Side-chain swaps in a minibinder against bacterial glycine cleavage system H protein

The target was the bacterial glycine cleavage system H protein: MDQSTLRYAKSHEWVALDGTTATIGITTFAAEQLGDITFLELPKVGKVLAAGDEIGIVESVKSTSPIYAPVSGTVTAVNDAAIKDTELIKNDSFGAGWFLKLTLAAGAGVDHLMTKAQYDEQLASEGH

The starting design was a 64-residue minibinder: SLSPEQRRVLLEQIAGTVKRTQEYMSSEEDKRAVAEMGREYVRQGRLREVLAILRAMYQEARNQ

Modelled complex:
């Protein structure tokens, strides 16, 4: 997966677009900040999401962090492999560690999200 | 043994998982039973054990 083509939320979700299908996960940076991830809660297939909604939870040995929808749409798939083996989230954050797929809502897009350069700049400005 | 911070995190995760599991239950009796189980295990200091049980119950309830 080419990370330079993705869009990024301030809360560290990434979005890969293929037509009207969006694939969503969290960055390797976010996964590393969480530490040992122990549980992943994701919405059910068919759930309608609005951008900014809290849609799930990532739990680790040291913290619990919400997952926010980066775009509006309807959930079409969830990654059962990552739910079953949460090490995928850290070990392959942009590949096998994806969280969910959705079909974009009519008129929804990614213009409100950061490019990779903007996301990297945010991380650098936060001392990372 | 658990540090105070580790205990706090586990208690938060237990309470959250009880609530999220209850959201998929239709029976008030079942909702009460899962909450009581959570409280009993916490009283016994069996925090990691009950969290594992609750996570399994959550996944099962969610898939119905």
């Amino acid at each position: 997966m080419d990370q330079s083509t993705l869009r990024y939320a301030k809360s560290h979700e990434w979005v890969a677009l293929d037509g009207t299908t969006a694939t969503i996960g969290i960055t390797t940076f976010a996964a590393e900040q969480l530490g040992d991830i122990t549980f992943l809660e994701l919405p059910k297939v068919g759930k309608v999401l609005a951008a900014g909604d809290e849609i799930g939870i990532v739990e680790s040995v040291k913290s619990t962090s919400p997952i926010y929808a980066p775009v509006s749409g309807t959930v079409t798939a969830v990654n059962d492999a990552a739910i079953k083996d949460t090490e995928l989230i850290k070990n392959d954050s942009f590949g096998a560690g994806w969280f969910l797929k959705l079909t974009l809502a009519a008129g929804a897009g990614v213009d409100h999200l950061m490019t990779k350069a903007q996301y990297d700049e945010q991380l650098a400005s936060e001392g990372h | 043994s658990l540090s105070p911070e580790q205990r706090r995190v586990l208690l938060e995760q237990i309470a959250g998982t009880v609530k999220r599991t209850q959201e998929y239950m239709s029976s008030e009796e079942d909702k009460r039973a899962v909450a009581e189980m959570g409280r009993e295990y916490v009283r016994q200091g069996r925090l990691r054990e009950v969290l594992a049980i609750l996570r399994a119950m959550y996944q099962e309830a969610r898939n119905q």

All structures were predicted, and each effect reflects a computed rating of the interface rather than a measurement.

In round 1, the binder swap Arg55→Ile was strongly disfavored by the calculation. Arg55, on helix 3, had formed a salt bridge with target Glu59, hydrogen-bonded to target Thr38 and lain against target Thr38 and Phe39. The variant could not be placed reliably, perhaps because isoleucine offers nothing to pair with the target's carboxylate. The starting sequence remained the working design.

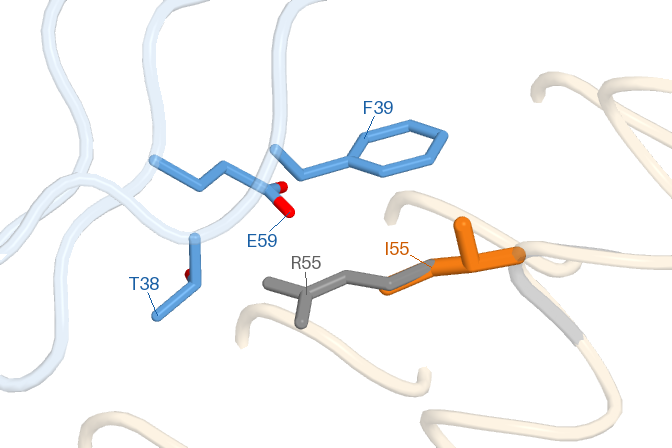
Arg55→Ile overlaid on the earlier pose, with the old side chain in gray, the new one in orange and target Thr38, Phe39 and Glu59 in blue. Each close-up shows one of several predicted models, with close polar atoms joined by dashes; only those that persist from model to model count as bonds in the text.

Round 2 combined Arg55→Tyr with Gln64→Met and was predicted to be very harmful. Tyrosine could not replace the salt bridge to target Glu59, while the binder's terminal Gln64 had only grazed target Lys44. Position 55 seemed the likelier cause, but no dependable pose emerged and the swaps were not separated.

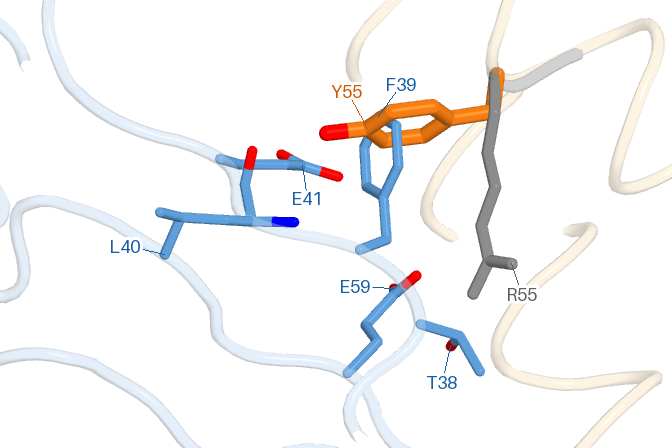
Arg55→Tyr overlaid on the earlier pose, near target Thr38, Phe39 and Glu59.

Gln59→Asn, in round 3, left computed binding about the same. The binder's Gln59, on helix 3, had rested against target Phe39, and the shorter amide only brushed that ring and target Ile83. The original contact therefore appeared to contribute little. The swap was not kept.

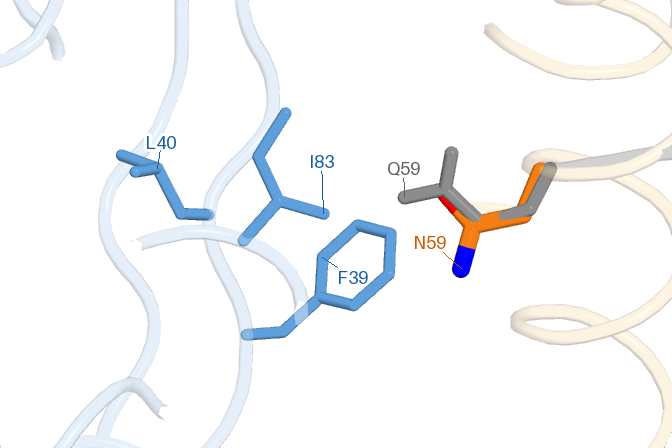
Gln59→Asn beside target Phe39, Leu40 and Ile83.

Round 4 introduced Gln59→Tyr and Arg62→Tyr, and computed binding went up sharply. Binder Tyr59 lay against target Phe39 and Ile83 and hydrogen-bonded to the target backbone at Leu40. Binder Tyr62 lost the arginine's bond to the backbone of target Leu42, but kept the bonds to target Pro43 and Lys44 and added packing against the proline. Tyrosine can cover nonpolar surface while bonding to exposed backbone, which may explain the gain, although neither swap could be credited alone. Both entered the working design.

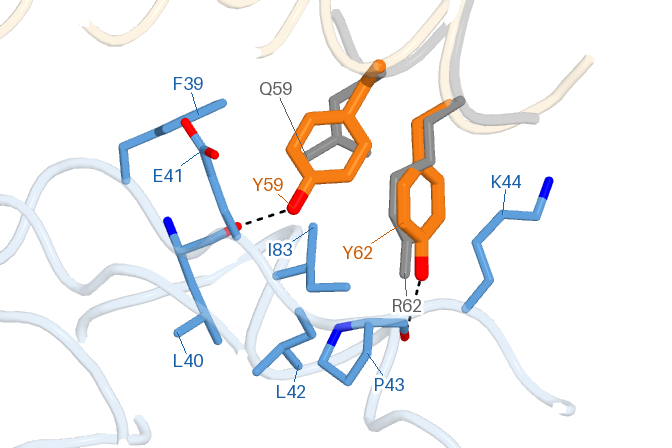
Gln59→Tyr and Arg62→Tyr with target Phe39 through Lys44 and Ile83.

With Glu12→Arg, Tyr59→Phe and Tyr62→Ile in round 5, computed binding went down steeply. Binder Glu12, on helix 1, had made no lasting contact, whereas both tyrosines had bonded to the target backbone. Removing their hydroxyls and one ring plausibly explained why the variant had no reliable pose.

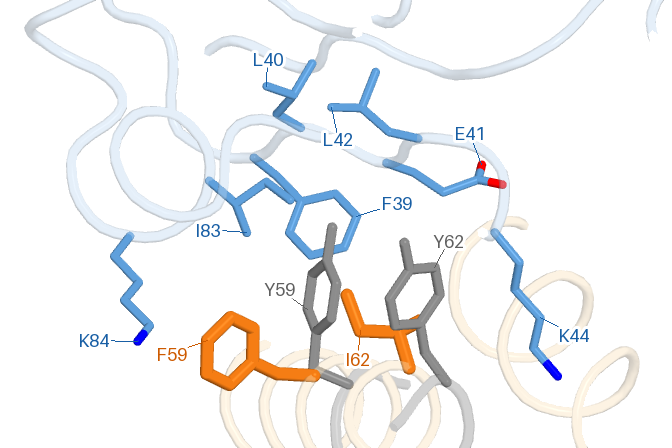
Tyr59→Phe and Tyr62→Ile near target Phe39, Leu40, Lys44 and Ile83.

Round 6 tested Arg20→Asp, Tyr58→Asn and Tyr59→Met, a set the calculation heavily disfavored. Binder Arg20, on helix 1, had formed salt bridges with target Glu41 and Glu59, and both tyrosines had contacted target Phe39. No trustworthy complex was obtained. An aspartate facing two glutamates would be expected to repel them, though the lost aromatic packing may also have mattered.

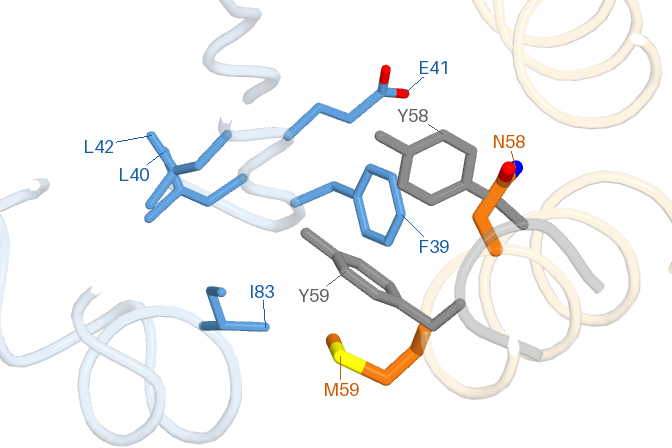
Tyr58→Asn and Tyr59→Met overlaid on the earlier pose, near target Phe39, Glu41 and Ile83.

In round 7, Arg55→His was predicted to be helpful. Histidine gave up the contacts with target Thr38, stayed against target Phe39 and replaced the salt bridge to target Glu59 with a hydrogen bond. Binder Thr17 gained a bond to the same glutamate, and binder Tyr59 gained one to the backbone of target Leu42. A compact polar ring apparently satisfied the carboxylate while letting other residues settle into place. His55 was carried forward.

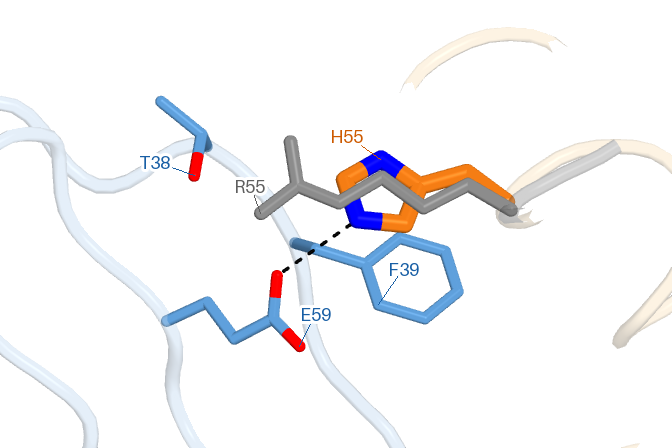
Arg55→His beside target Thr38, Phe39 and Glu59.

Round 8 paired His55→Arg with Tyr59→Asn, and computed binding was essentially unchanged. Arginine regained its former contacts, while asparagine kept only the packing against target Phe39. Binder Thr17 lost its bond to target Glu59, and binder Tyr24 lost its packing against target Lys44. Since arginine alone had ranked below histidine, the tie suggested that position 59 did not need tyrosine. The working design stayed as it was.

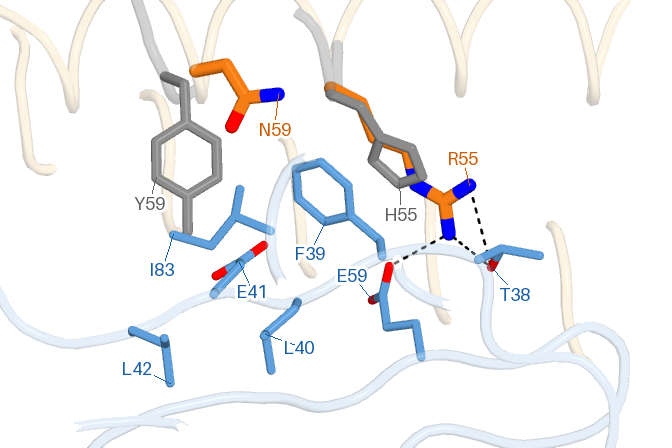
His55→Arg and Tyr59→Asn with target Thr38, Phe39, Glu59 and Ile83.

Leu51→Tyr, in round 9, was disfavored by the calculation. The leucine, on helix 3, had scarcely reached target Glu59, whereas tyrosine hydrogen-bonded to both it and target Thr38. However, binder Thr17 and His55 lost their bonds to that glutamate, and binder Tyr59 lost its bond to target Leu42. The larger ring seemed to displace better interactions than it supplied.

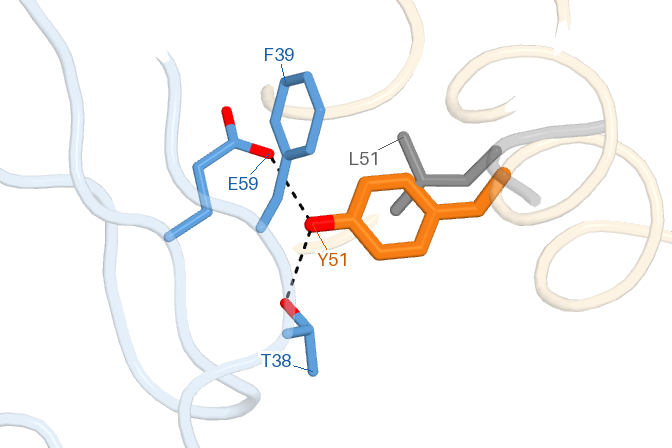
Leu51→Tyr beside target Thr38, Phe39 and Glu59.

Round 10 brought Leu51→Arg and Tyr58→Glu, which were predicted to be severely harmful. Binder Tyr58, on helix 3, had rested against target Phe39 and Glu41, so glutamate probably removed packing and set like charges together. Arginine at position 51 may also have crowded the bonds around target Glu59, but the pose was too uncertain to tell.

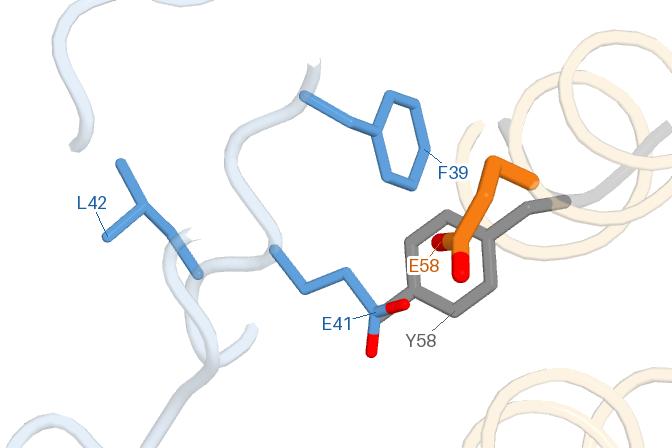
Tyr58→Glu overlaid on the earlier pose, near target Phe39, Glu41 and Leu42.

In round 11, Ala15→Glu, His55→Arg and Asn63→Glu sent computed binding far down. Binder Glu15 made no stable contact, and Glu63 only skimmed target Lys44. Arg55 restored its salt bridge, but the bonds gained by binder Thr17 and Tyr59 in round 7 disappeared, as did the Tyr24 packing. The drop exceeded that expected from the reversion alone, possibly because added negative charge suited this acidic site poorly.

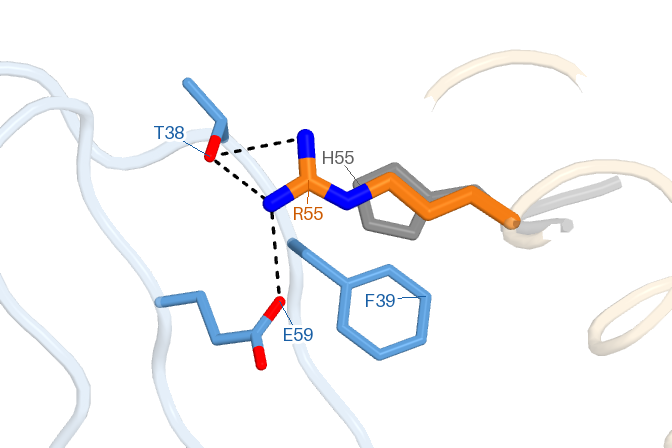
His55→Arg with target Thr38, Phe39 and Glu59.

Round 12 combined Arg32→Glu, Gly38→Ala and His55→Arg and was strongly disfavored by the calculation. Arginine again paired with target Glu59, and binder Thr17 and Tyr59 lost the same bonds. Binder positions 32 and 38, on helix 2, had no persistent target contact before or after, so the contacts did not explain the size of the loss.

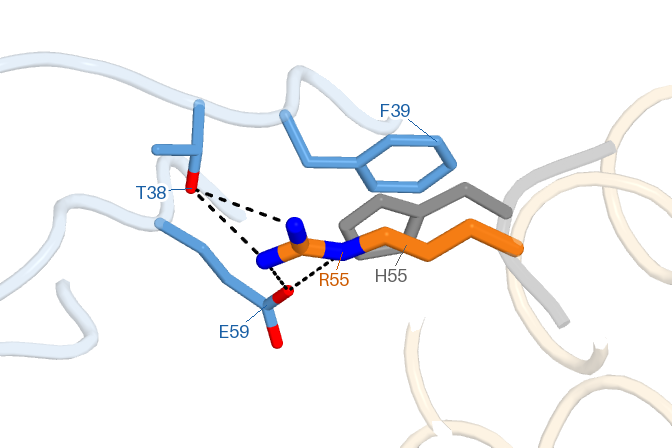
His55→Arg next to target Thr38, Phe39 and Glu59.

Glu12→Arg and Tyr59→Asp were predicted to be harmful in round 13. Binder Arg12 made only glancing contact with target Thr64. Asp59 stayed against target Phe39 but lacked the tyrosine's contact with target Ile83 and its bonds to the target backbone at Leu40 and Leu42. Either swap could have been responsible.

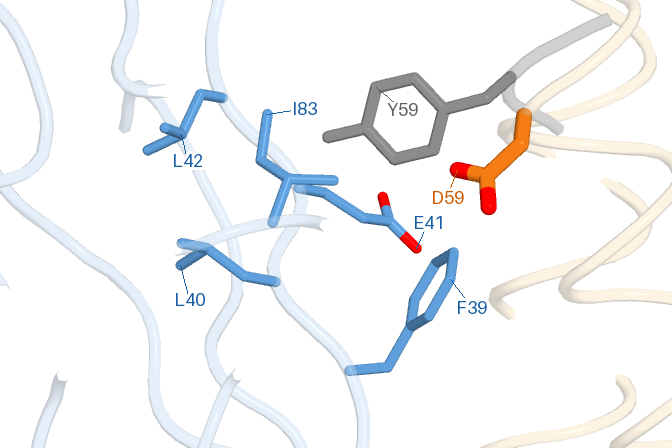
Tyr59→Asp near target Phe39, Leu40, Leu42 and Ile83.

Round 14 tested Arg43→Ala, Ala56→Lys and Tyr59→Asp, a set the calculation favored. Binder Asp59 again kept only the contact with target Phe39, but Tyr62 now gained a bond to the backbone of target Leu42. Binder positions 43 and 56, on helices 2 and 3, made no lasting target contact in either form. The contrast with round 13 showed that the accompanying swaps mattered, although their contacts did not reveal why. All three joined the working design.

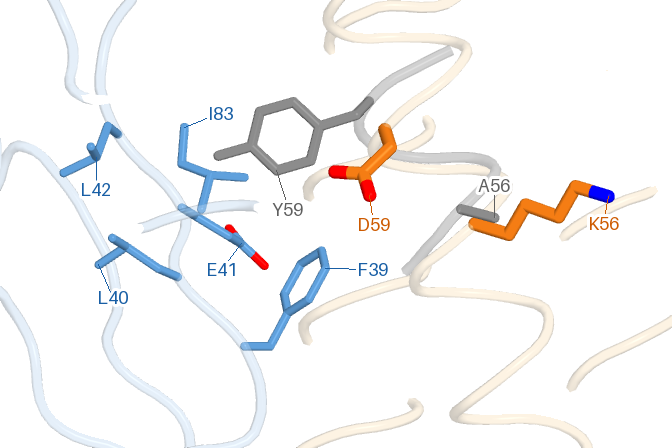
Tyr59→Asp and Ala56→Lys with target Phe39, Leu42 and Ile83.

After Glu23→Lys, His55→Tyr and Asp59→Tyr in round 15, computed binding went down. Binder position 23 remained without a stable contact, Tyr55 bonded to target Thr38 and Glu59, and Tyr59 recovered contacts with target Leu40 and Ile83. Meanwhile, binder Thr17 lost its bond to target Glu59, and Tyr62 its bond to target Leu42. As in round 9, a bulky ring beside the glutamate may have disturbed the surrounding bonds.

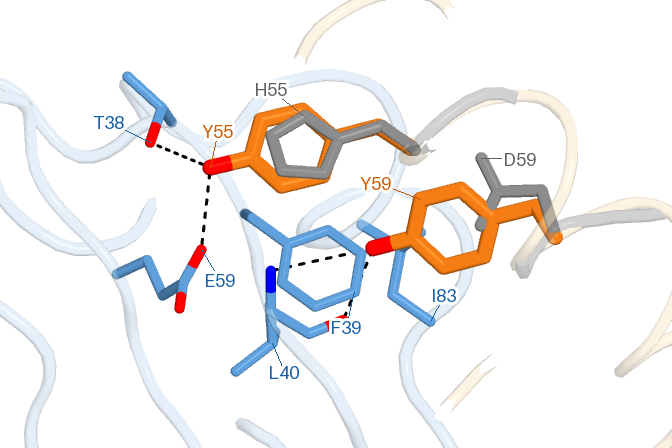
His55→Tyr and Asp59→Tyr near target Thr38, Phe39, Glu59 and Ile83.

In round 16, Leu51→Asp was predicted to be highly harmful. Where leucine had only grazed target Glu59, aspartate placed a second negative charge close to it, and binder Asp59 lost its packing against target Phe39. Repulsion was the likely cause, illustrating how a position with little contact can still be sensitive to charge.

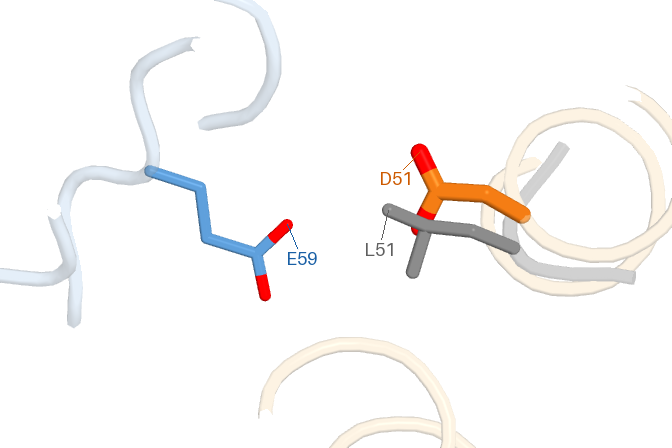
Leu51→Asp beside target Glu59.

Round 17 paired Tyr24→Asn with Asp59→Gln and lowered computed binding. On helix 1, asparagine scarcely reached target Lys44, against which the tyrosine had lain, and binder Gln59 only brushed target Phe39 and Ile83. Binder Tyr62 also lost its bonds to target Leu42 and Lys44. Together the swaps appeared to loosen the hold on this target loop.

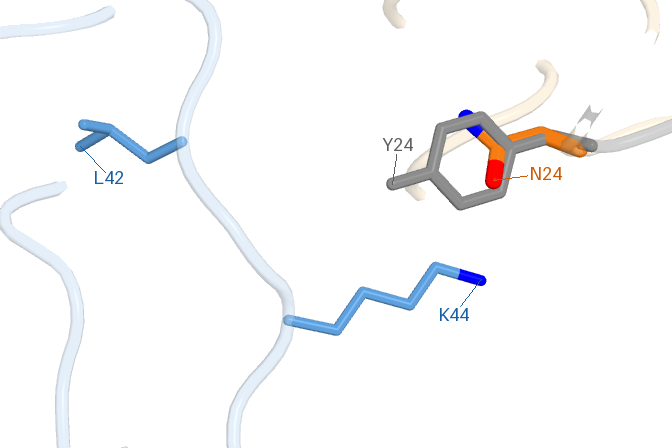
Tyr24→Asn near target Leu42 and Lys44.

Leu51→Ala, Tyr58→Phe and Tyr62→Phe, in round 18, were heavily disfavored by the calculation. The variant had no dependable pose despite retaining both rings. Loss of the Tyr62 hydroxyl, which had bonded to the target backbone at Leu42 and Pro43, was a plausible cause, but the missing Tyr58 hydroxyl or the smaller residue at position 51 could have contributed.

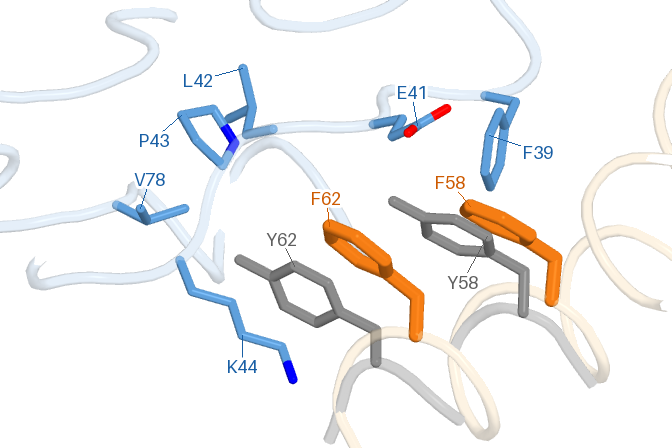
Tyr58→Phe and Tyr62→Phe with target Phe39, Glu41, Leu42, Pro43 and Lys44.

The best design overall was the working design from round 14, with predicted binding far above that of the start. It carried Arg43→Ala, Arg55→His, Ala56→Lys, Gln59→Asp and Arg62→Tyr: SLSPEQRRVLLEQIAGTVKRTQEYMSSEEDKRAVAEMGREYVAQGRLREVLAILHKMYDEAYNQ

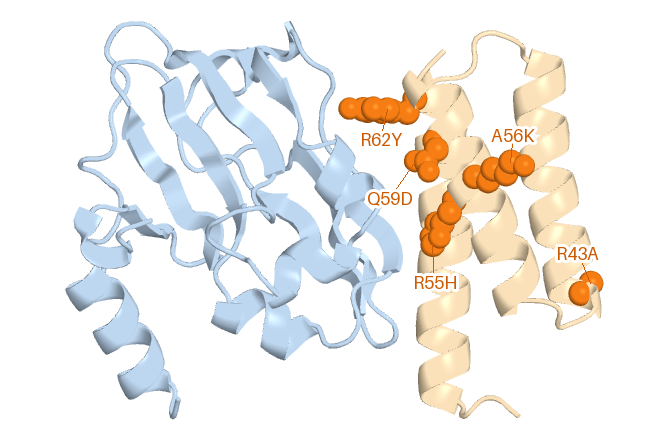
The final complex, with the target in pale blue, the binder in pale orange and side chains that differ from the start as orange spheres.

Overall, the predictions favored a binder that surrounded target Glu59 with hydrogen-bond donors, covered target Phe39 and bonded to the target loop from Leu42 to Lys44. On binder helix 1, this meant a positive Arg20 between target Glu41 and Glu59, a small polar Thr17 and an aromatic Tyr24 against target Lys44. Binder Val9 rested on target Lys62, and Gln13 bonded to target Ser60, Ser63 and Thr64, though these two and Thr17 were never varied. On helix 3, the preferred residues were a compact, polar histidine at 55, an uncharged leucine at 51 and tyrosines at 58 and 62, the last two tested only alongside other swaps. Binder position 59 accepted several side chains. The calculation disfavored acidic residues near the target's glutamates, isoleucine at 55, combinations that removed Tyr58 or Tyr62, and bulky residues that gained contacts at the expense of existing bonds to target Glu59.